# Designing a nanobody against a leucine-rich repeat protein

Our target is a leucine-rich repeat domain superfamily protein from Pentapetalae.

Target sequence: MLKLRWTNLSGLVPLFLSQLTNLNFLDLSFNNLTGSITLELAKLTKLGALHLDRNKLIGTIPESFGAFIENDPDLYLSHNRLTGDIPKSLGYIKFTVIDFSRNQLTGDFSMFFWDK

Starting nanobody, numbered sequentially like the target: QVQLVESGGGLVQAGDSLRLSCAASGRTFSISIMGWFRQAPGKERERVASITISDGSTDYADSVKGRFTISRDNAKRTLYLQMNTLKPEDTAVYYCAASTTDIVFYWGQGTQVTVSS

The predicted pose of the binder on its target:
Amino acid sequence: MLKLRWTNLSGLVPLFLSQLTNLNFLDLSFNNLTGSITLELAKLTKLGALHLDRNKLIGTIPESFGAFIENDPDLYLSHNRLTGDIPKSLGYIKFTVIDFSRNQLTGDFSMFFWDK
Amino acid sequence: QVQLVESGGGLVQAGDSLRLSCAASGRTFSISIMGWFRQAPGKERERVASITISDGSTDYADSVKGRFTISRDNAKRTLYLQMNTLKPEDTAVYYCAASTTDIVFYWGQGTQVTVSS
Repeated sequence: MLKLRWTNLSGLVPLFLSQLTNLNFLDLSFNNLTGSITLELAKLTKLGALHLDRNKLIGTIPESFGAFIENDPDLYLSHNRLTGDIPKSLGYIKFTVIDFSRNQLTGDFSMFFWDK
Repeated sequence: QVQLVESGGGLVQAGDSLRLSCAASGRTFSISIMGWFRQAPGKERERVASITISDGSTDYADSVKGRFTISRDNAKRTLYLQMNTLKPEDTAVYYCAASTTDIVFYWGQGTQVTVSS
């Protein structure tokens, strides 16, 4: 478990975090992180929850997050500047909560539940 | 902010009926779609039925059409799945799910339904 909530982090999401493959919980919320979400975070296949909410993140949610089907983490990405559609690969993840609110995303709830 | 709690699962015989309930609590006013999913051992999760809150429109998986009915009681904030003519292949964990207009998704903990032949 790694909690860095409210620590005044700035700049990009640190790439070295993707090397901590035994993490079951990662909280970087309530900081000043910028730039795109690094696609390498999908390597954290033991996560039960990922908190990136309340930062200044931009760009799209990575398609690589489809790899989270292995561990089904809750995803908290709210209150950022994320754009684009929600990746279809996320529709297969068995999460308890996904919160993408307060961004500039588009997405249809049916895409996550209906794969006809 | 939203909690979903399923109930009504159990062990039944083929041909029996069962009604699942899903109680929604918390900040439920923004929920736009609710539905039911199921997952059998060794299989991928599949959709069963959904209902759109604003107009009441429903959608069903082909495997359950004519046998299952999704409904909702707005006053009690409860979602139902009436399952008639149950078959052994309906054996699964059934999950209630909800999404909001602001792209937040919730799942319940699941309730086991076992249909013996």

Every structure and binding outcome we discuss is computed rather than measured.

## CDR3 and the neighbouring loops

With D102->E installed, we expect a weaker binder than the starting design, our first reference. In CDR3, the binder's D102 rests against target S101. Glutamate keeps the charge and adds a methylene, yet the variant cannot be placed reliably on the target, so length may matter.

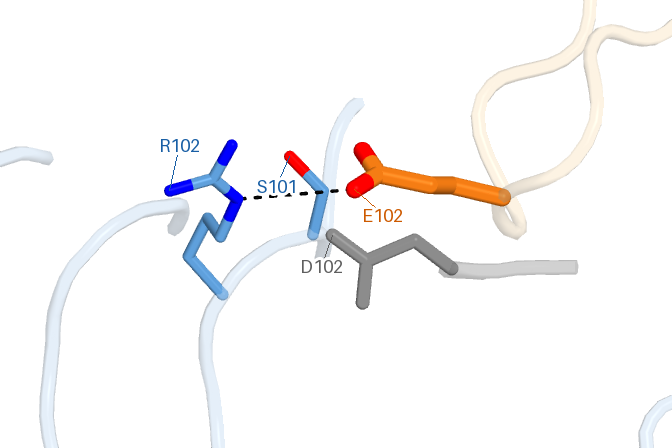
D102->E near target S101 and R102, with the old side chain gray, the new one orange and target residues blue. These views use one predicted model apiece and draw its polar contacts as dashes; some don't hold up in repeat predictions, and the text doesn't count them.

D102->Q likely disfavors complex formation too. Glutamine brings the same extra length toward target S101, without the charge, and again the pose is uncertain. The shorter aspartate seems preferred, though its contact doesn't tell us why.

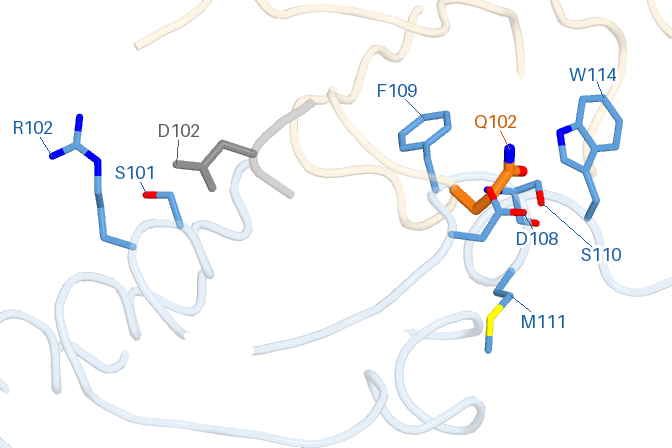
D102->Q overlaid on the reference pose, near target S101, R102 and D108.

Next comes F105->V, predicted to bind more weakly than the reference. The binder's F105 lies against target F95 and F113 and forms a backbone hydrogen bond with target I98. Valine gives no dependable pose, perhaps because it is too short to reach those rings.

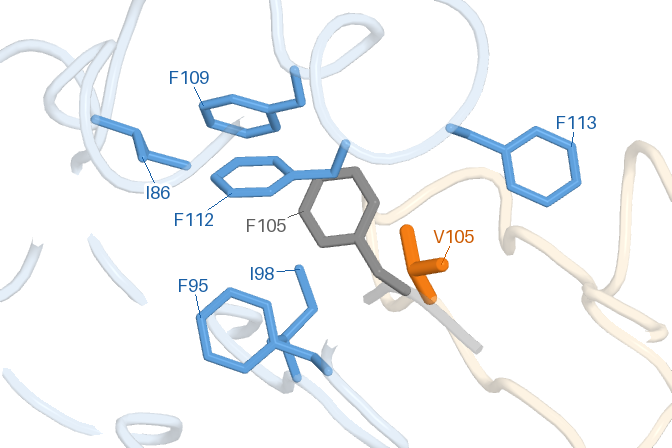
F105->V among target F95, I98 and F113.

With S50->L in place, we expect a roughly equivalent binder, so the reference stands. In CDR2, the binder's S50 touches target W114. Leucine could suit an aromatic neighbour, but its placement is unresolved, leaving the tie unexplained.

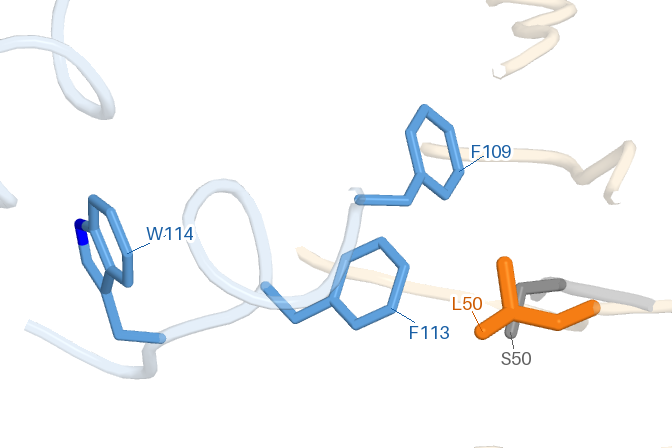
S50->L beside target F113 and W114.

Together, I33->K and A97->L likely disfavor the complex. Neither original binder residue touches the target consistently, and the variant has no settled pose. Added charge or bulk could be responsible; we cannot separate them.

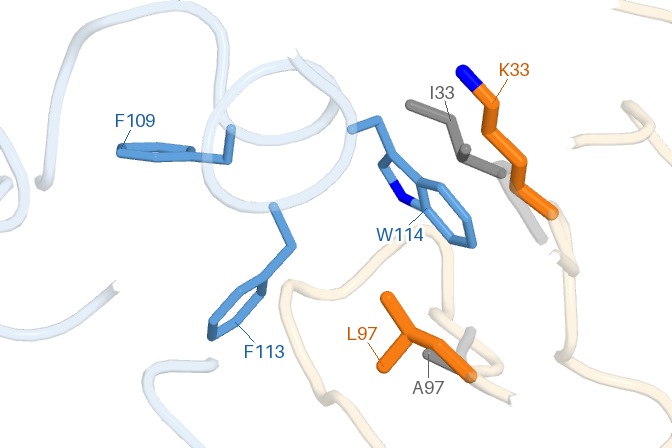
I33->K and A97->L near target F109, F113 and W114.

Now consider F105->G, modelled as binding more weakly than the reference. Glycine removes the side chain that meets target F95 and F113, and no clear pose emerges. It may also loosen the backbone that pairs with target I98.

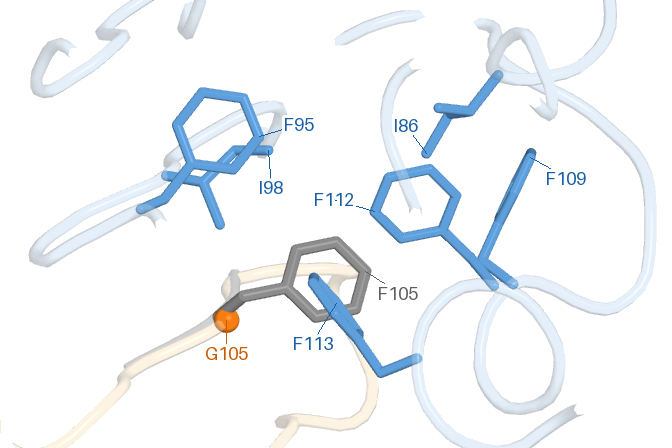
F105->G among target F95, I98 and F113.

With V104->R installed, we predict a superior binder, which becomes the reference. In CDR3, valine simply leans on target D99. Arginine keeps that contact, adds a salt bridge to it and hydrogen-bonds to target S101, so complementary charge plausibly explains the gain.

Other contacts shift as well. Binder I33 and S50 now meet target F113, and binder R45 bonds to the backbone of target I93. Meanwhile, binder S50, D102 and I103 let go of target W114, S101 and L105, respectively.

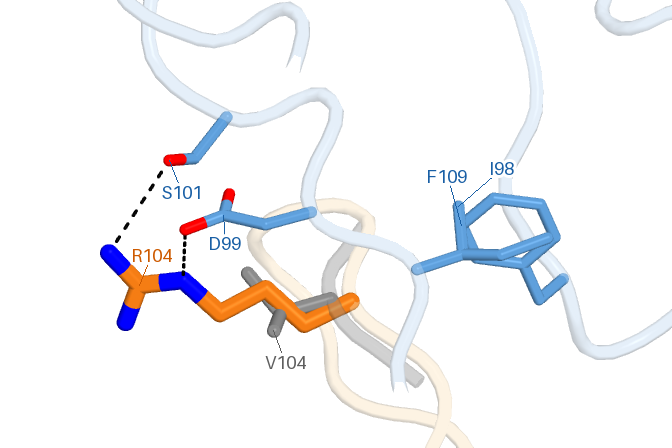
V104->R beside target D99 and S101.

## Around the target's F109, F113 and W114

G35->D is predicted to disfavor complex formation strongly. The binder's G35, in CDR1, only grazes target F113, and with aspartate the pose becomes uncertain. A carboxylate here probably crowds the ring or gives up water without finding a polar partner.

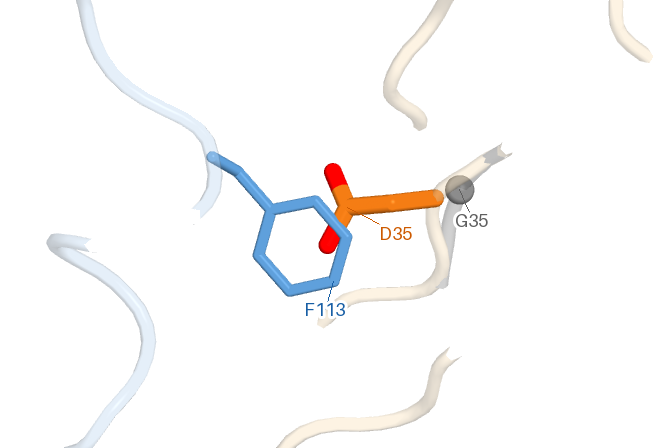
G35->D overlaid on the reference pose, beside target F113.

We turn to F105->L, predicted to bind more strongly than the reference, and carried forward. By now, the binder's phenylalanine touches target F95, F109, F112 and F113. Leucine keeps target F109 and F113, and nestles against target I98 while preserving their backbone bond. Binder R45, S50 and D59 gain hydrogen bonds to the target backbone at G91, F113 and D115, respectively. Leucine may offer reach that valine and glycine lack while fitting more easily than a ring.

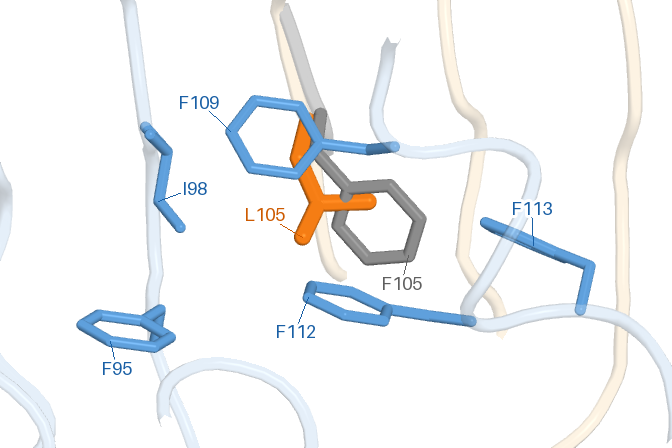
F105->L among target I98, F109 and F113.

With S50->A and S99->A installed, we expect a better binder, and both mutations join the reference. Binder position 50 stays against target F113, and position 99 against target F109 and F113, but their respective hydrogen bonds to the target backbone at F113 and S110 disappear. Small nonpolar groups may suit this aromatic surface better than hydroxyls, although neither mutation can take the credit alone.

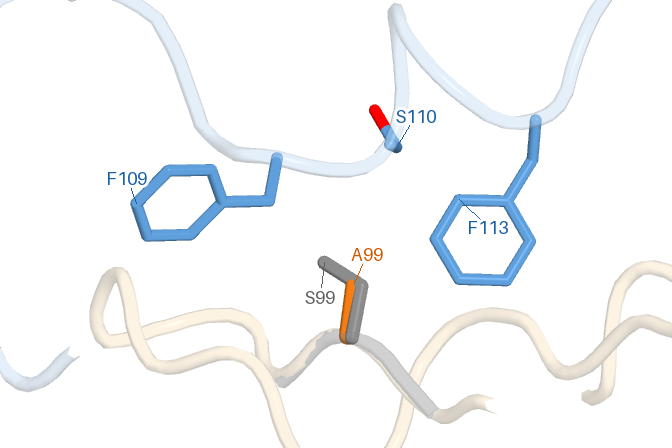
S99->A beside target F109, S110 and F113.

The combination of I33->V, T52->S, A97->G and I103->V likely favors complex formation, giving us a new reference. Each mutation trims one carbon. Binder V33 still meets target S110, F113 and W114. Binder S52 settles more fully against target W114, while G97 draws back from target F113. Binder V103 retains target I86, F100, D108 and F109, including the backbone bond to F100.

The binder's framework residues F37, Q39 and R45 also come to rest on target F95. Perhaps the trimming collectively lets the nanobody sit closer.

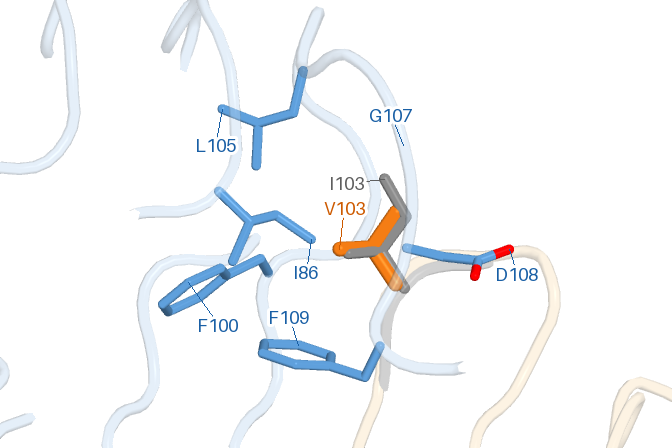
I103->V among target I86, F100, D108 and F109.

Next is Y106->S, predicted to bind about as strongly as the reference, which we keep. The binder's tyrosine lies against target V97, whereas serine makes no lasting contact. That packing apparently contributes little.

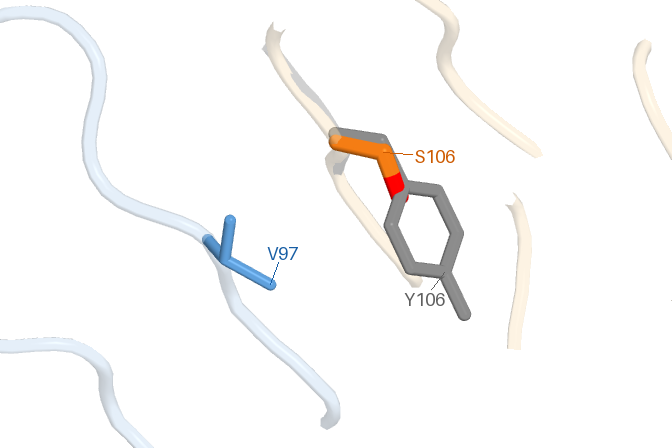
Y106->S beside target V97.

With A99->Y installed, we expect a far inferior binder. The binder's alanine tucks against target F109, S110 and F113, and tyrosine leaves no reliable pose. Aromatic rings often pair well, but there is probably no room for another here.

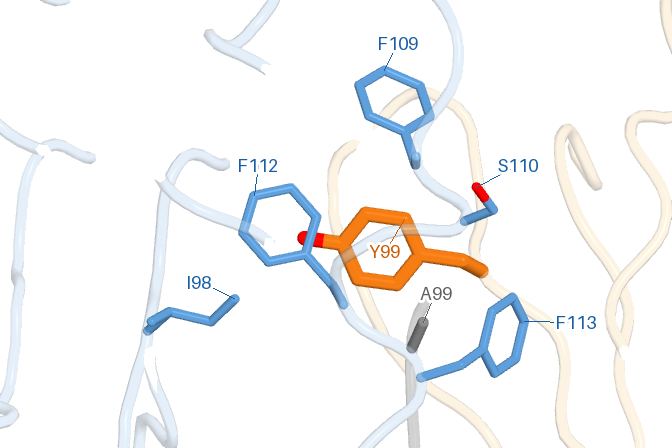
A99->Y among target F109, S110 and F113.

Together, S32->L, S52->K, G97->T and L105->W likely disfavor the complex by a wide margin. In the reference, binder S32 and G97 skim target S110 and F113, respectively. Binder S52 meets target W114, and binder L105 fits against target I98, F109 and F113. Every replacement is larger, and the pose is unresolved, suggesting crowding without identifying a culprit.

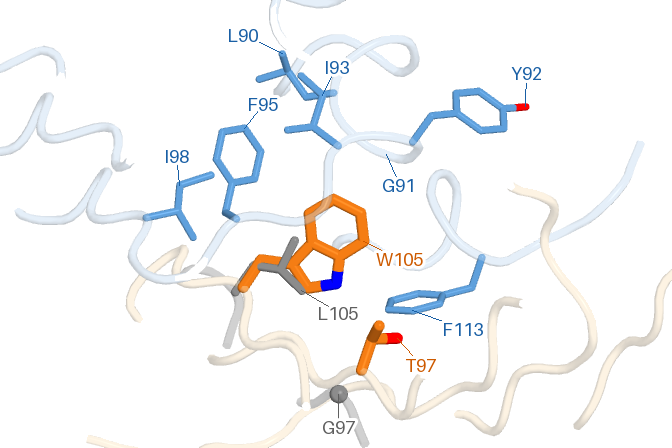
L105->W and G97->T near target F95, I98 and F113.

Now take G35->Y with T101->N, modelled as binding much more weakly than the reference. Binder G35 just brushes target F113, as binder T101 does target D108. The variant cannot be placed with confidence. Recalling aspartate at binder position 35, we might suspect a lack of space there, but the asparagine could also contribute.

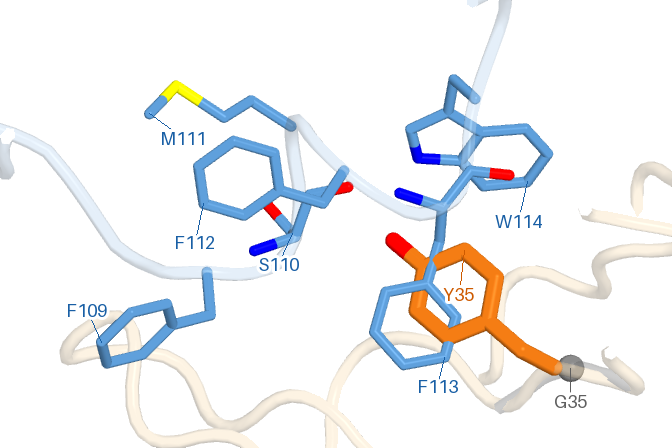
G35->Y overlaid on the reference pose, near target F109, F113 and W114.

## Along the target's I98 to S101

With S52->T, G97->A, D102->Q and V103->Q installed, we predict a much poorer binder. Binder T52 keeps target W114, and A97 presses more fully on target F113, while binder Q102 only skims target F100 and S101. Binder Q103 keeps the backbone bond to target F100 and adds a hydrogen bond to the backbone of target G107, but loses target F109.

Binder F37, Q39 and R45 also lose their packing against target F95. The new bond may not repay the lost packing, though we cannot apportion the effect among the mutations.

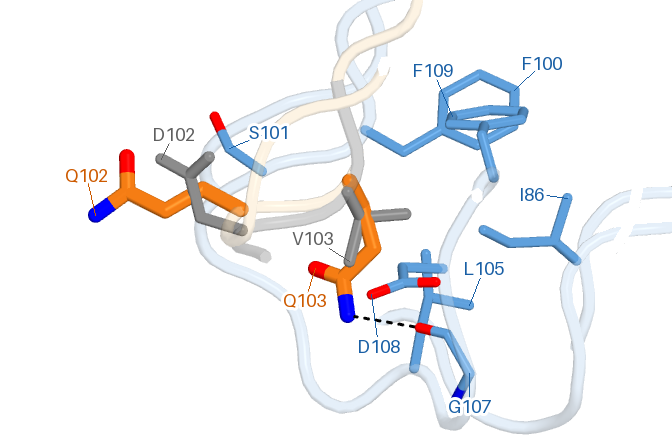
V103->Q and D102->Q near target F100, S101, G107 and F109.

Pairing A50->S with L105->F likely disfavors complex formation sharply. Binder A50 touches target F113 and W114, and binder L105 touches target I98, F109 and F113. Both mutations restore starting residues, yet no convincing pose results. The remodelled interface may no longer accommodate the hydroxyl, the ring or their combination.

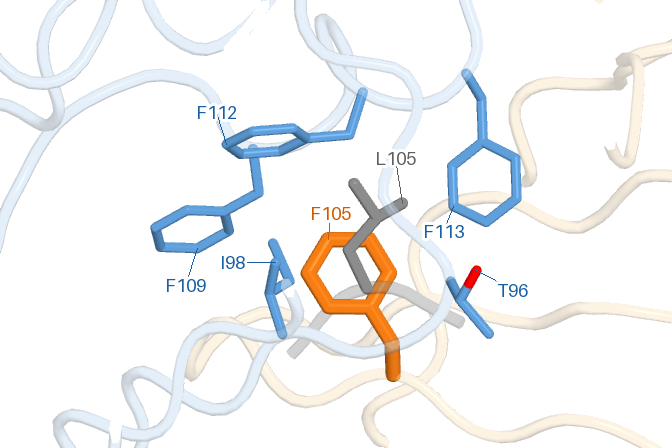
L105->F among target I98, F109 and F113.

We evaluate R104->Y, predicted to bind far more weakly than the reference. Tyrosine still lies against target D99 and S101, but the salt bridge and hydrogen bond are gone. Binder F37 and Q39 also leave target F95, and binder R45 loses its bond to the backbone of target G91. As with valine here, contact alone seems a poor substitute for arginine's polar interactions.

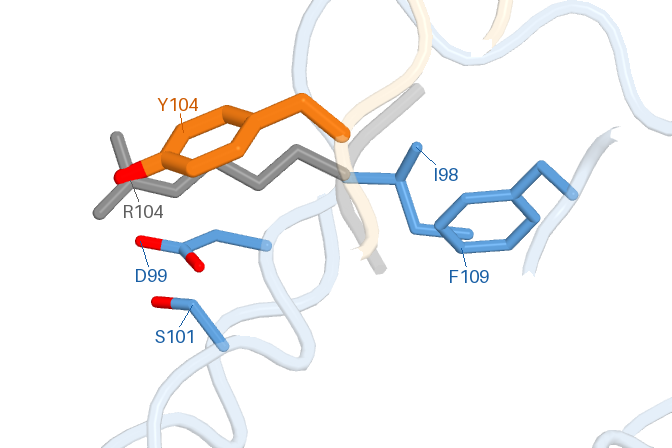
R104->Y beside target D99 and S101.

## The interface as a whole

The best design carries I33->V, S50->A, T52->S, A97->G, S99->A, I103->V, V104->R and F105->L. It has a confidently modelled interface and is predicted to bind far better than the start.

Its sequence: QVQLVESGGGLVQAGDSLRLSCAASGRTFSISVMGWFRQAPGKERERVAAISISDGSTDYADSVKGRFTISRDNAKRTLYLQMNTLKPEDTAVYYCGAATTDVRLYWGQGTQVTVSS

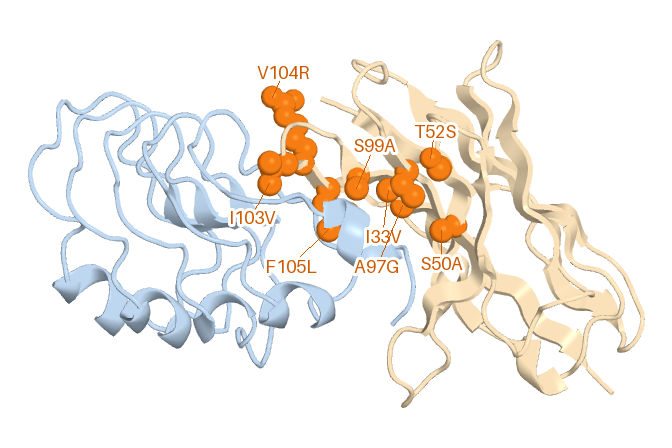
The whole final complex, with the target pale blue, the binder pale orange and side chains that differ from the start as orange spheres.

So what does this target want? The predictions favor a CDR3 whose backbone pairs with target F100 and I98 through binder positions 103 and 105. They favor nonpolar side chains there, valine at 103 and especially leucine at 105, with arginine between them to engage target D99 and S101. Aspartate is preferred at binder position 102, while 106 tolerates serine.

Facing target F109, F113 and W114, the predictions favor compact binder residues: glycine at 35 and 97, alanine at 50 and 99, valine at 33 and serine at 52. Several of those preferences rest on grouped mutations. The favored pose also brings binder framework residues F37, Q39, R45 and W107 against target F95.

Finally, the predictions argue against negative charge at binder position 35, a large ring at 99, shortening 105 to valine or glycine, and giving up the salt bridge at 104.